# Reading a nanobody interface on a DUF2007 domain

The surface covered by this nanobody combined a β-strand near the target's N-terminus, an acidic helix near its C-terminus, and the tail beyond. The target was a DUF2007 domain-containing protein from Verrucomicrobiota, possibly just one domain of it.

Target sequence: MITVAECANVDEALMIKSMLAGSGIEALVPDEFTAQNAPPYLFAGRGVRVQVNEDDAQNAREIIASLEIEES

Starting nanobody: QVQLVETGGGLVQTGGSLRLSCKASGRTSDLATVGWFRQAPGKERDFVAKIAVANGRATYADSVKGRFTISRDNASNMVYLLMNNLKPEDTAVYYCAASETESSSWRLPEAYQYWGQGTQVTVSS

Predicted structure:
Amino acid sequence: MITVAECANVDEALMIKSMLAGSGIEALVPDEFTAQNAPPYLFAGRGVRVQVNEDDAQNAREIIASLEIEES
Amino acid sequence: QVQLVETGGGLVQTGGSLRLSCKASGRTSDLATVGWFRQAPGKERDFVAKIAVANGRATYADSVKGRFTISRDNASNMVYLLMNNLKPEDTAVYYCAASETESSSWRLPEAYQYWGQGTQVTVSS
């Protein structure tokens, strides 16, 4: 699993996960419950991660690039 | 690993134009985003522009919209920053930067893992 997006909030990460699933790409949001229960995520300010299998990474990046994720 | 090398900096008059180039080499297939930052003396690195590798979608800082154009040549792994209508306020060291992720913090240098050495742009009155 590799990270392909770092989102401003959990809702955006889950939206991207849903879009990837619609294209047949399985994705994880490993920080989902931590991000929901804590103040704005504080490790390096990197946002909520969306992860995919390495084999799906190029296709996932194409989908994510079309969405223009929110600035945190 | 990815290496970035900037070229094309120099001295130019107000109202003039320059084109910066960034050559990416190494494991460039892993890149999601390439961008430009600039650092004026005594200032922090500020975002200028970025381009998505997958589809060429460009994003600009408000201060350069309409004057600067970022573009990418996939075949050569070159990213260009065409700077038109240059102003003294554009004087800075310009850095090419790259990331393997699309980040919500794309204005911040911390979102980028690979950096060039920088190229000086000086805009005289």
């Amino acid at each position: 699993m590799i990270t392909v997006a770092e989102c401003a909030n959990v809702d955006e990460a889950l939206m991207i996960k849903s879009m990837l699933a619609g294209s047949g790409i399985e994705a994880l949001v490993p920080d989902e419950f931590t991000a929901q229960n804590a103040p704005p995520y504080l490790f390096a300010g990197r946002g909520v991660r969306v992860q995919v299998n390495e084999d799906d990474a190029q296709n996932a990046r194409e989908i994510i690039a079309s969405l223009e994720i929110e600035e945190s | 690993q990815v290496q970035l090398v900037e070229t094309g900096g120099g001295l130019v008059q107000t109202g003039g134009s320059l084109r910066l180039s960034c050559k990416a080499s190494g494991r460039t297939s892993d890149l999601a985003t390439v961008g430009w930052f600039r650092q004026a003396p005594g200032k922090e690195r500020d975002f200028v522009a970025k381009i998505a590798v997958a589809n060429g979608r460009a994003t600009y800082a408000d201060s350069v919209k309409g004057r600067f154009t970022i573009s990418r040549d996939n075949a050569s792994n070159m990213v260009y920053l065409l700077m038109n209508n240059l102003k003294p306020e554009d004087t800075a060291v310009y850095y090419c930067a790259a990331s393997e992720t699309e980040s919500s913090s794309w204005r911040l240098p911390e979102a980028y893992q690979y950096w060039g050495q920088g190229t000086q742009v000086t805009v005289s009155s």

Numbering is sequential along each chain and follows no antibody scheme. Initially, CDR3 paired backbone to backbone with the target strand at V4 and E6, while CDR2 lay against the target helix from E62 to E68.

All structures and binding changes here were predicted by computation, and none was checked by measurement. Each mutant was built from, and compared with, the best design so far. Edited positions always belong to the nanobody, and only improvements were carried forward.

## 1. Positions 101 and 102

The edits were T to I at position 101 and E to Y at position 102, both in CDR3. T101 had rested on target T3 and V4, while E102 paired with the strand and touched target I64.

The predicted outcome was no real change in binding. Y102 kept the pairing and added target E68, and I101 covered target T3, A5 and E6. Nanobody K50 gained a salt bridge to target E68, but hydrogen bonds to target S72 disappeared, so gains and losses may have cancelled.

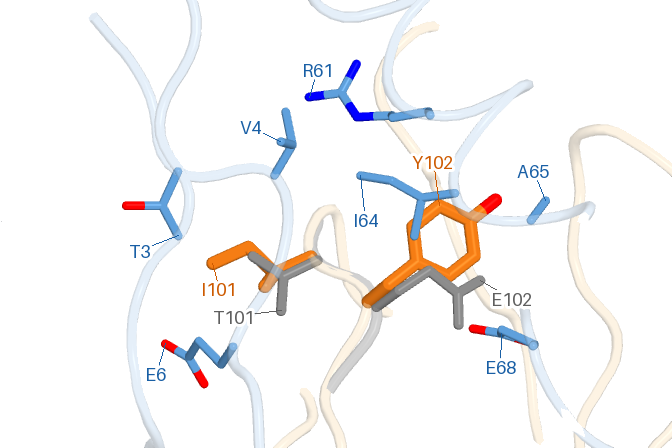
E102Y and T101I near target V4, E6, I64 and E68, with old side chains gray, new ones orange and target residues blue. Here and below, any dashes link polar atoms that lie close in one sampled model; the text counts only contacts that most of the models share.

## 2. Positions 30 and 106

This mutant combined D to N at position 30 with W to Y at position 106. D30 had grazed target R61, and W106 lay against target E71.

In the prediction, the complex was about as stable as before. The mutant could not be placed reliably, so contacts offered no explanation.

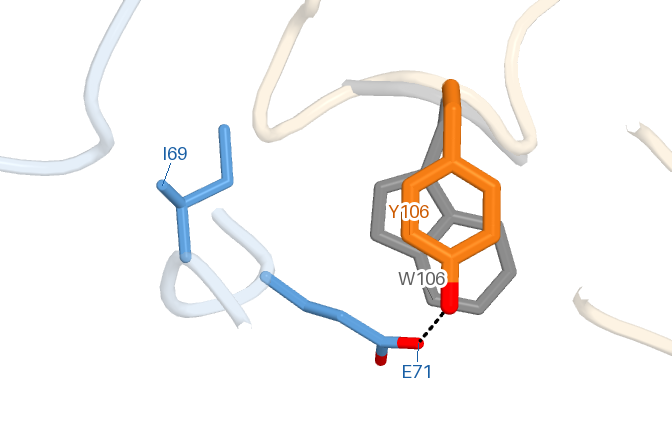
W106Y beside target I69 and E71.

## 3. Positions 30 and 103

Here the edits were D to S at position 30, at the fringe of target R61, and S to P at position 103, which had hydrogen-bonded to target E6.

The mutant showed a loss in predicted affinity. Its pose was uncertain, but proline lacks a hydroxyl and restricts the backbone, which may have disturbed the strand pairing.

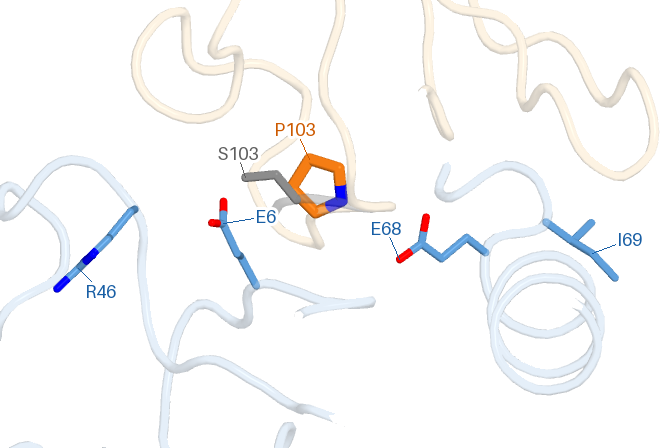
S103P with target E6, R46, E68 and I69.

## 4. Positions 52, 100 and 107

The edits were A to S at position 52, E to K at position 100 and R to N at position 107. A52 had brushed target A65, E100's backbone bonded to target R61, and R107 formed a salt bridge with target E71.

The modelled complex seemed more loosely bound, with no dependable pose. Placing lysine near an arginine or removing the salt bridge could each have contributed.

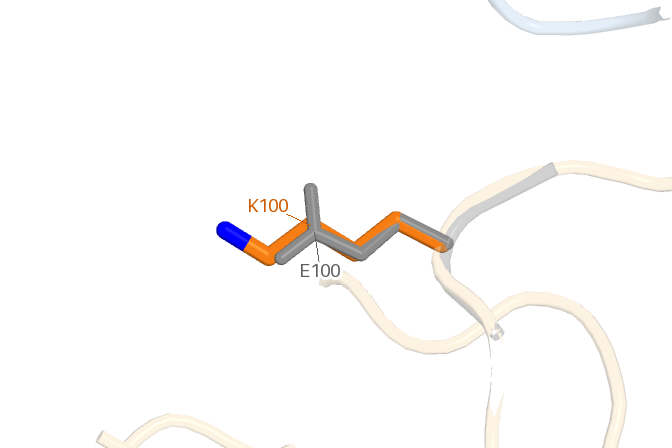
E100K laid onto the earlier pose, with no target residue close enough to draw.

## 5. Positions 55 and 104

This mutant carried N to F at position 55 and S to T at position 104. N55 had touched target A65, while S104 bonded to the backbone of target E6, A8 and S72.

The best design so far remained the better predicted binder. The new geometry was unclear, though threonine's extra methyl may have crowded a snug site.

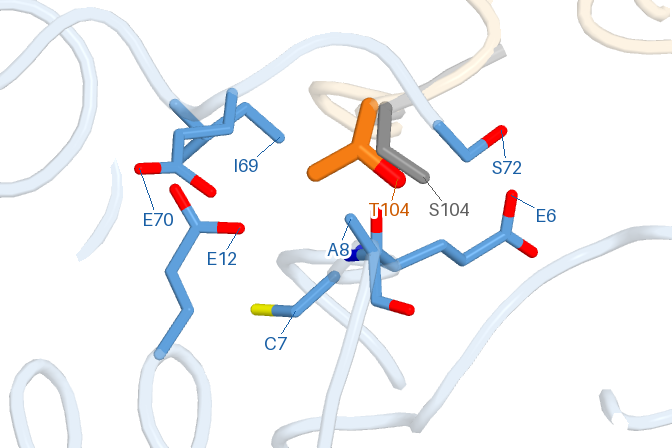
S104T laid onto the earlier pose near target E6, C7, A8 and S72.

## 6. Positions 105 and 110

The edits were S to Y at position 105 and E to Q at position 110. S105 had hydrogen-bonded to target G45 and S72, whereas E110 had no lasting contact.

The computed outcome was a loss of binding. No trustworthy pose emerged, but the bulky ring was the likelier cause, since only position 105 had been engaged.

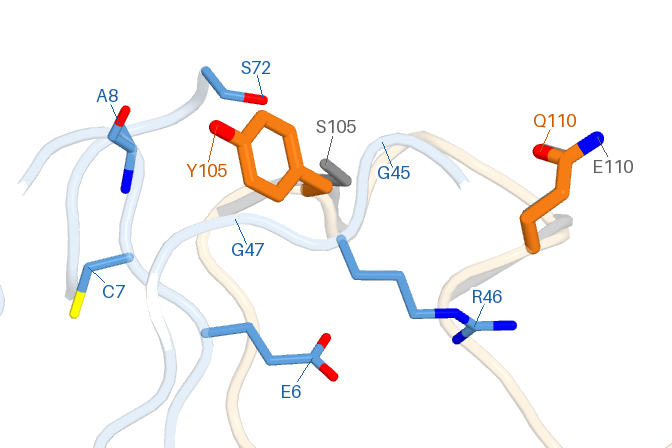
S105Y and E110Q laid onto the earlier pose near target G45, R46 and S72.

## 7. Positions 57 and 107

This mutant paired R to S at position 57 with R to Y at position 107. R57 had bonded to the backbone of target A65 and S66, and R107 to the side chain of target E71.

The edits were predicted to destabilize the complex. The binding mode was unresolved, but removing positive charge beside an acidic surface was a plausible cost.

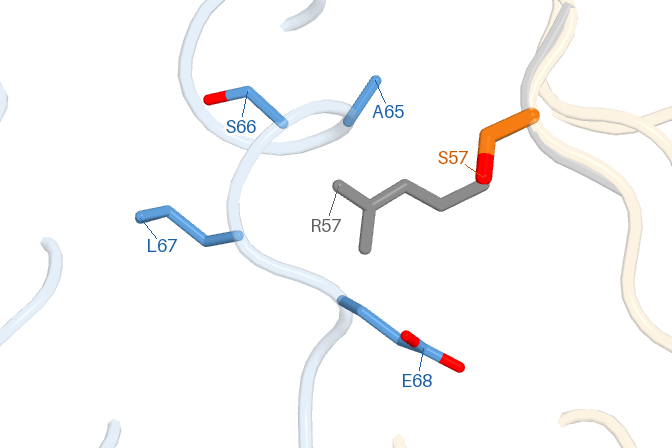
R57S laid onto the earlier pose beside target A65, S66 and E68.

## 8. Positions 100 and 101

The edits were E to D at position 100, whose backbone had bonded to target R61, and T to H at position 101, which lay on target T3 and V4.

The mutant showed a gain in predicted affinity, and both edits were kept. D100 preserved the bond to target R61, while H101 spread across target T3 through E6. That wider coverage may have outweighed lost hydrogen bonds from nanobody E102 and S104 to the target backbone.

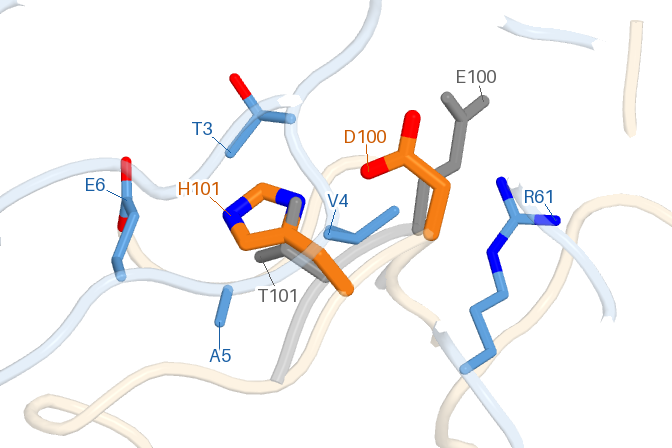
T101H and E100D with target T3 through E6 and R61.

## 9. Positions 101 and 103

Next came H to Y at position 101, which had covered target T3 through E6, and S to G at position 103, which bonded to target E6.

The modelled complex seemed much more loosely bound, and its pose was unreliable. A larger ring might have fitted poorly, or glycine might have loosened the loop.

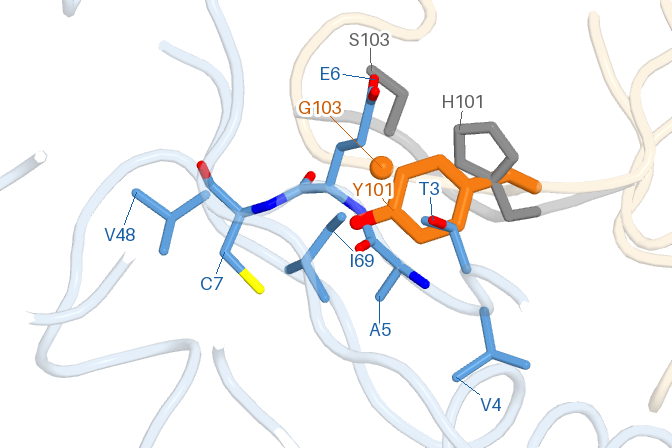
H101Y and S103G laid onto the earlier pose along target T3 through C7.

## 10. Positions 52 and 105

The edits were A to L at position 52, by then without a steady contact, and S to I at position 105, which had bonded to target S72.

The best design so far was outperformed by a wide predicted margin, and both edits were kept. L52 reached target A65, I105 settled against target G45, and nanobody E102 gained contacts with target A65 and I69. Added nonpolar contact probably helped, though neither edit was tested alone.

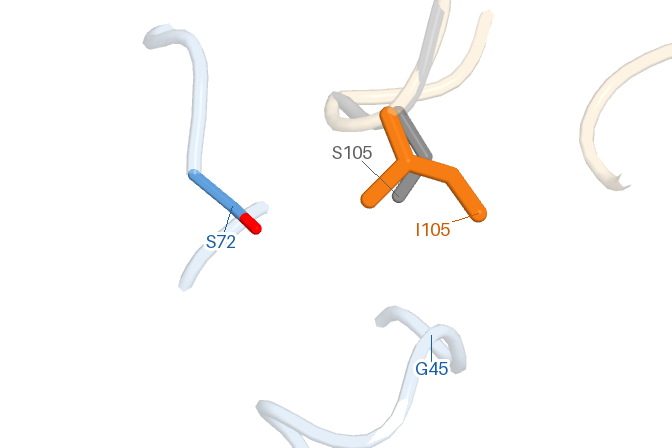
S105I beside target G45 and S72.

## 11. Positions 55, 57 and 107

This mutant had N to E at position 55, R to D at position 57 and R to K at position 107. N55 and R57 had bonded to target A65's backbone, while R57 and R107 formed salt bridges with target E68 and E71, respectively.

The predicted outcome was a large loss of binding. No pose was convincing, but the new carboxylates would likely have been repelled by the acidic helix.

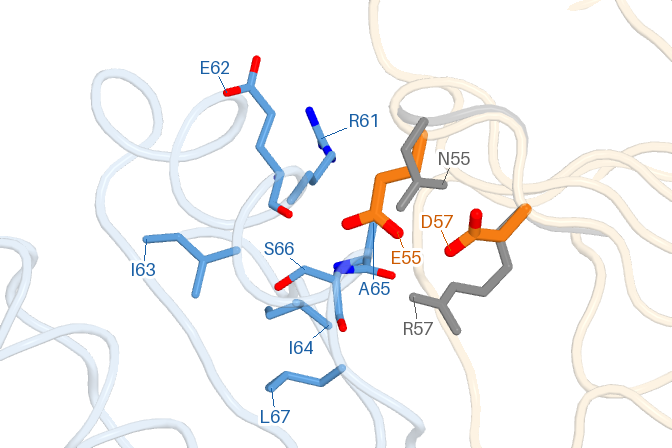
R57D and N55E laid onto the earlier pose along target R61 through L67.

## 12. Positions 100, 102 and 107

The edits were D to Y at position 100, E to V at position 102 and R to N at position 107. D100 had bonded to target R61, E102 linked target E6 with A65 and I69, and R107 paired with target E71.

Together they strongly destabilized the computed complex, leaving its arrangement uncertain. Valine may have been too short to span strand and helix, but the other edits could also have been responsible.

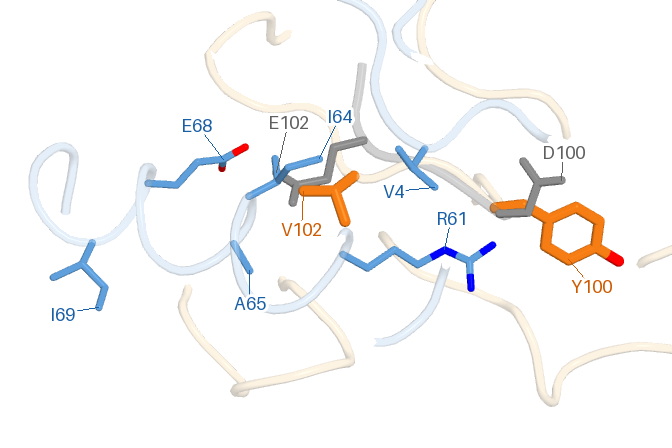
E102V and D100Y near target V4, R61, A65 and I69.

## 13. Positions 32, 57 and 102

This mutant combined A to Y at position 32, R to Y at position 57 and E to Y at position 102. A32 had grazed target R61, R57 engaged target A65 and E68, and E102 contacted target E6, A65 and I69.

The mutant showed a large gain in predicted affinity, and all three edits were kept. The pose shifted, and Y32 lay along target R61, I64, A65 and E68, hydrogen-bonding to A65's backbone and E68. Y57 met target I69 and S72. Y102 paired with target V4 and E6, reached I16 and bonded to E12.

Nanobody D30 and K50 gained salt bridges to target R61 and E68, respectively, while W106 and R107 stopped lying against target E71. Tyrosine probably suited this mixed surface by offering both a broad ring and a hydroxyl. Y102 had brought no net gain in mutant 1, suggesting that context mattered.

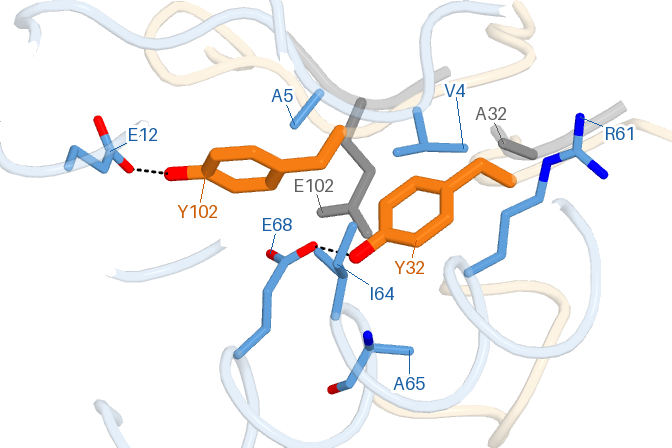
E102Y and A32Y among target V4, E12, R61, I64, A65 and E68.

## 14. Positions 32, 100 and 103

The edits were Y to I at position 32, D to S at position 100 and S to L at position 103. Y32 had covered the target helix, D100 bonded to target R61, and S103 only skimmed target E6.

The modelled complex seemed far more loosely bound and had no clear pose. Isoleucine could not supply Y32's side-chain hydrogen bonds, which may explain part of the drop.

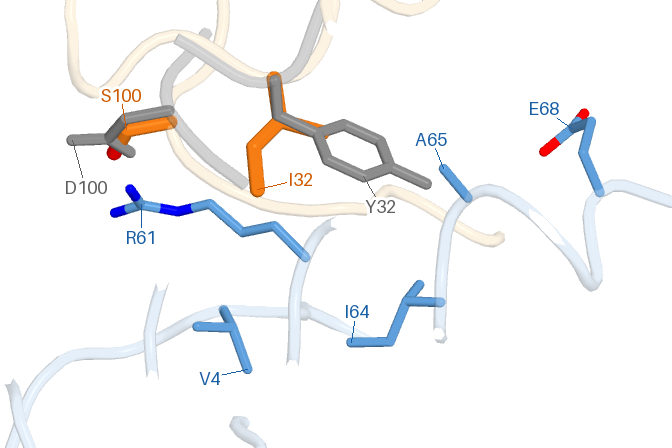
Y32I and D100S near target R61, I64, A65 and E68.

## 15. Positions 101 and 102

Here the edits were H to W at position 101 and Y to M at position 102. H101 had bonded to target E6, and Y102 to target E12 while touching I16.

The best design so far stayed ahead in predicted binding. W101 still covered the strand and M102 kept the backbone pairing, but all three of those contacts vanished, as did nanobody D100's bond to target R61. Greasy bulk apparently could not replace well-placed polar groups.

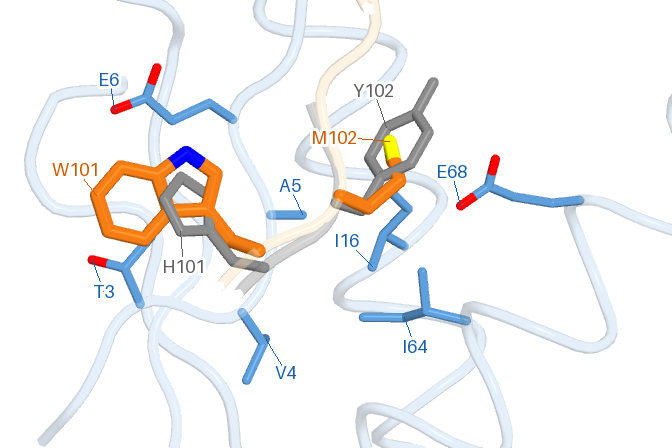
Y102M and H101W near target T3 through E6, I16, I64 and E68.

## 16. Positions 30, 31 and 32

The edits, all in CDR1, were D to S at position 30, L to V at position 31 and Y to W at position 32. D30 had formed a salt bridge with target R61, L31 brushed that arginine, and Y32 lay along the helix.

The expected outcome was a large loss of binding. The pose was doubtful, but losing D30's charge and Y32's hydroxyl could both have mattered.

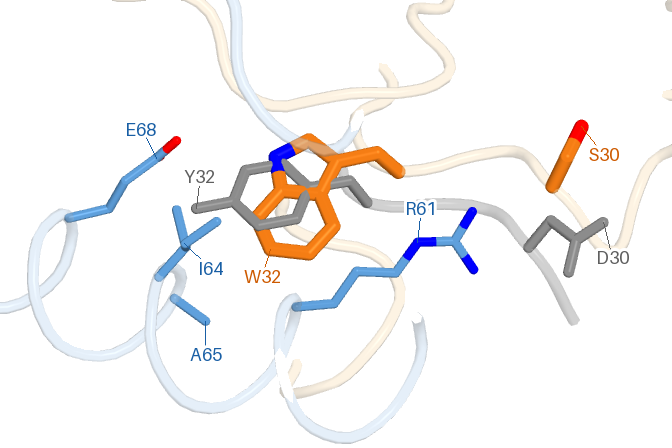
Y32W and D30S with target R61, I64, A65 and E68.

## 17. Positions 32 and 101

This mutant carried Y to A at position 32 and H to F at position 101. Y32 had bonded to target A65 and E68, and H101 to target E6.

The edits were predicted to destabilize the complex greatly. A32 hardly reached target R61, and F101 lost target A5 and the hydrogen bond to E6. Nanobody Y102 traded its bond with target E12 for contacts with R61 and A65, perhaps drifting toward the vacated space.

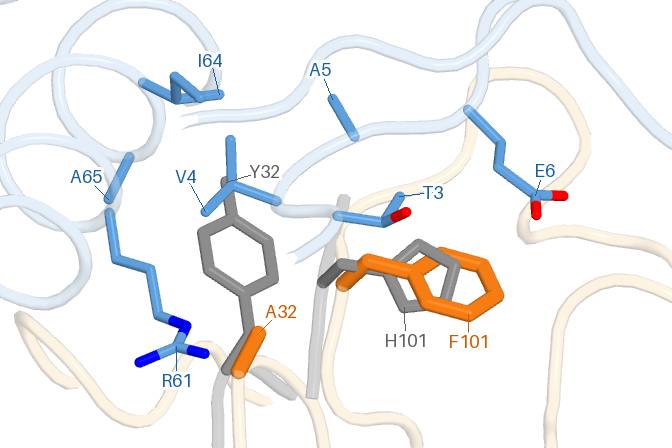
H101F and Y32A near target T3 through E6, R61, I64 and A65.

## 18. Positions 32 and 104

The edits were Y to A at position 32, on the target helix, and S to G at position 104, which had touched target C7 and bonded to E6, A8 and E12.

The mutant showed a large loss in predicted affinity. A32 just grazed target R61, and G104 retained only its backbone pairing with target E6. The salt bridges from nanobody D30 and K50 also disappeared, suggesting that the damage spread beyond the edited sites.

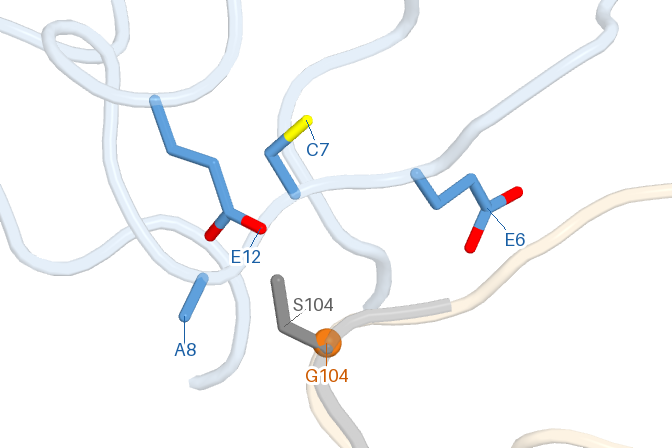
S104G beside target E6, C7, A8 and E12.

## 19. Positions 32, 57 and 101

This mutant combined Y to A at position 32, Y to R at position 57 and H to Y at position 101. Y32 had covered the helix, Y57 engaged target I69 and S72, and H101 bonded to target E6.

The modelled complex seemed much more loosely bound. A32 and R57 made only glancing contacts, Y101 lacked the bond to target E6, and nanobody Y102 withdrew from target E12 and I16. Removing Y32 was common to mutants 17 through 19, making it a likely cause, though it was never isolated.

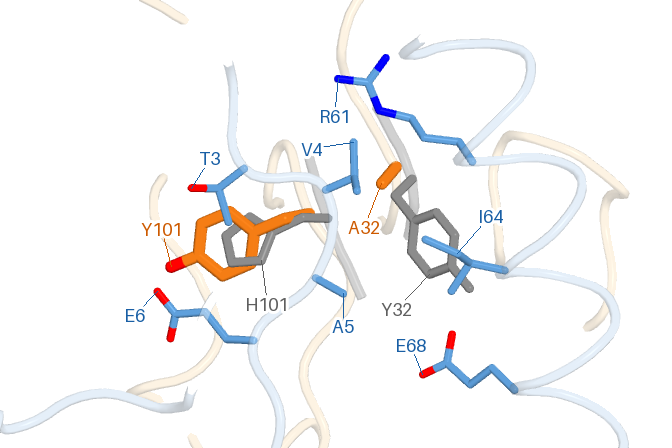
H101Y and Y32A near target T3 through E6, R61, I64 and E68.

## What this target wants from a binder

The best design overall was mutant 13, predicted to bind far better than the start. It carried Y32, L52, Y57, D100, H101, Y102 and I105, and its modelled interface was a confident one.

Final nanobody: QVQLVETGGGLVQTGGSLRLSCKASGRTSDLYTVGWFRQAPGKERDFVAKILVANGYATYADSVKGRFTISRDNASNMVYLLMNNLKPEDTAVYYCAASDHYSSIWRLPEAYQYWGQGTQVTVSS

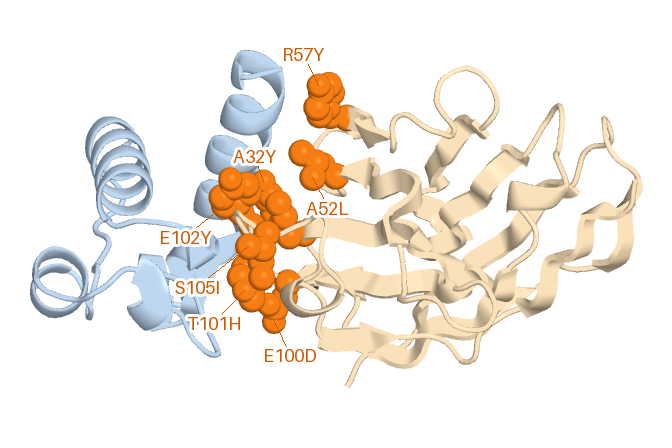
The whole final complex, with the target pale blue, the nanobody pale orange and side chains that differ from the start as orange spheres.

Along the target strand, the predictions favored CDR3 backbone pairing with V4 and E6, supported by side chains that both packed and hydrogen-bonded. In the nanobody, that meant histidine at 101 for target E6, tyrosine at 102 reaching target E12 and I16, and a small serine at 104 beside target C7 and A8.

On the target helix, they favored nanobody tyrosines at 32 and 57, leucine at 52 over target A65, and complementary charges, with D30 facing target R61 and K50 facing target E68.

They disfavored mutants that replaced Y32, put acids at nanobody positions 55 and 57, altered S103 or S104, or swapped H101 for a larger ring. Because every edit came with others, these preferences were inferred from combinations.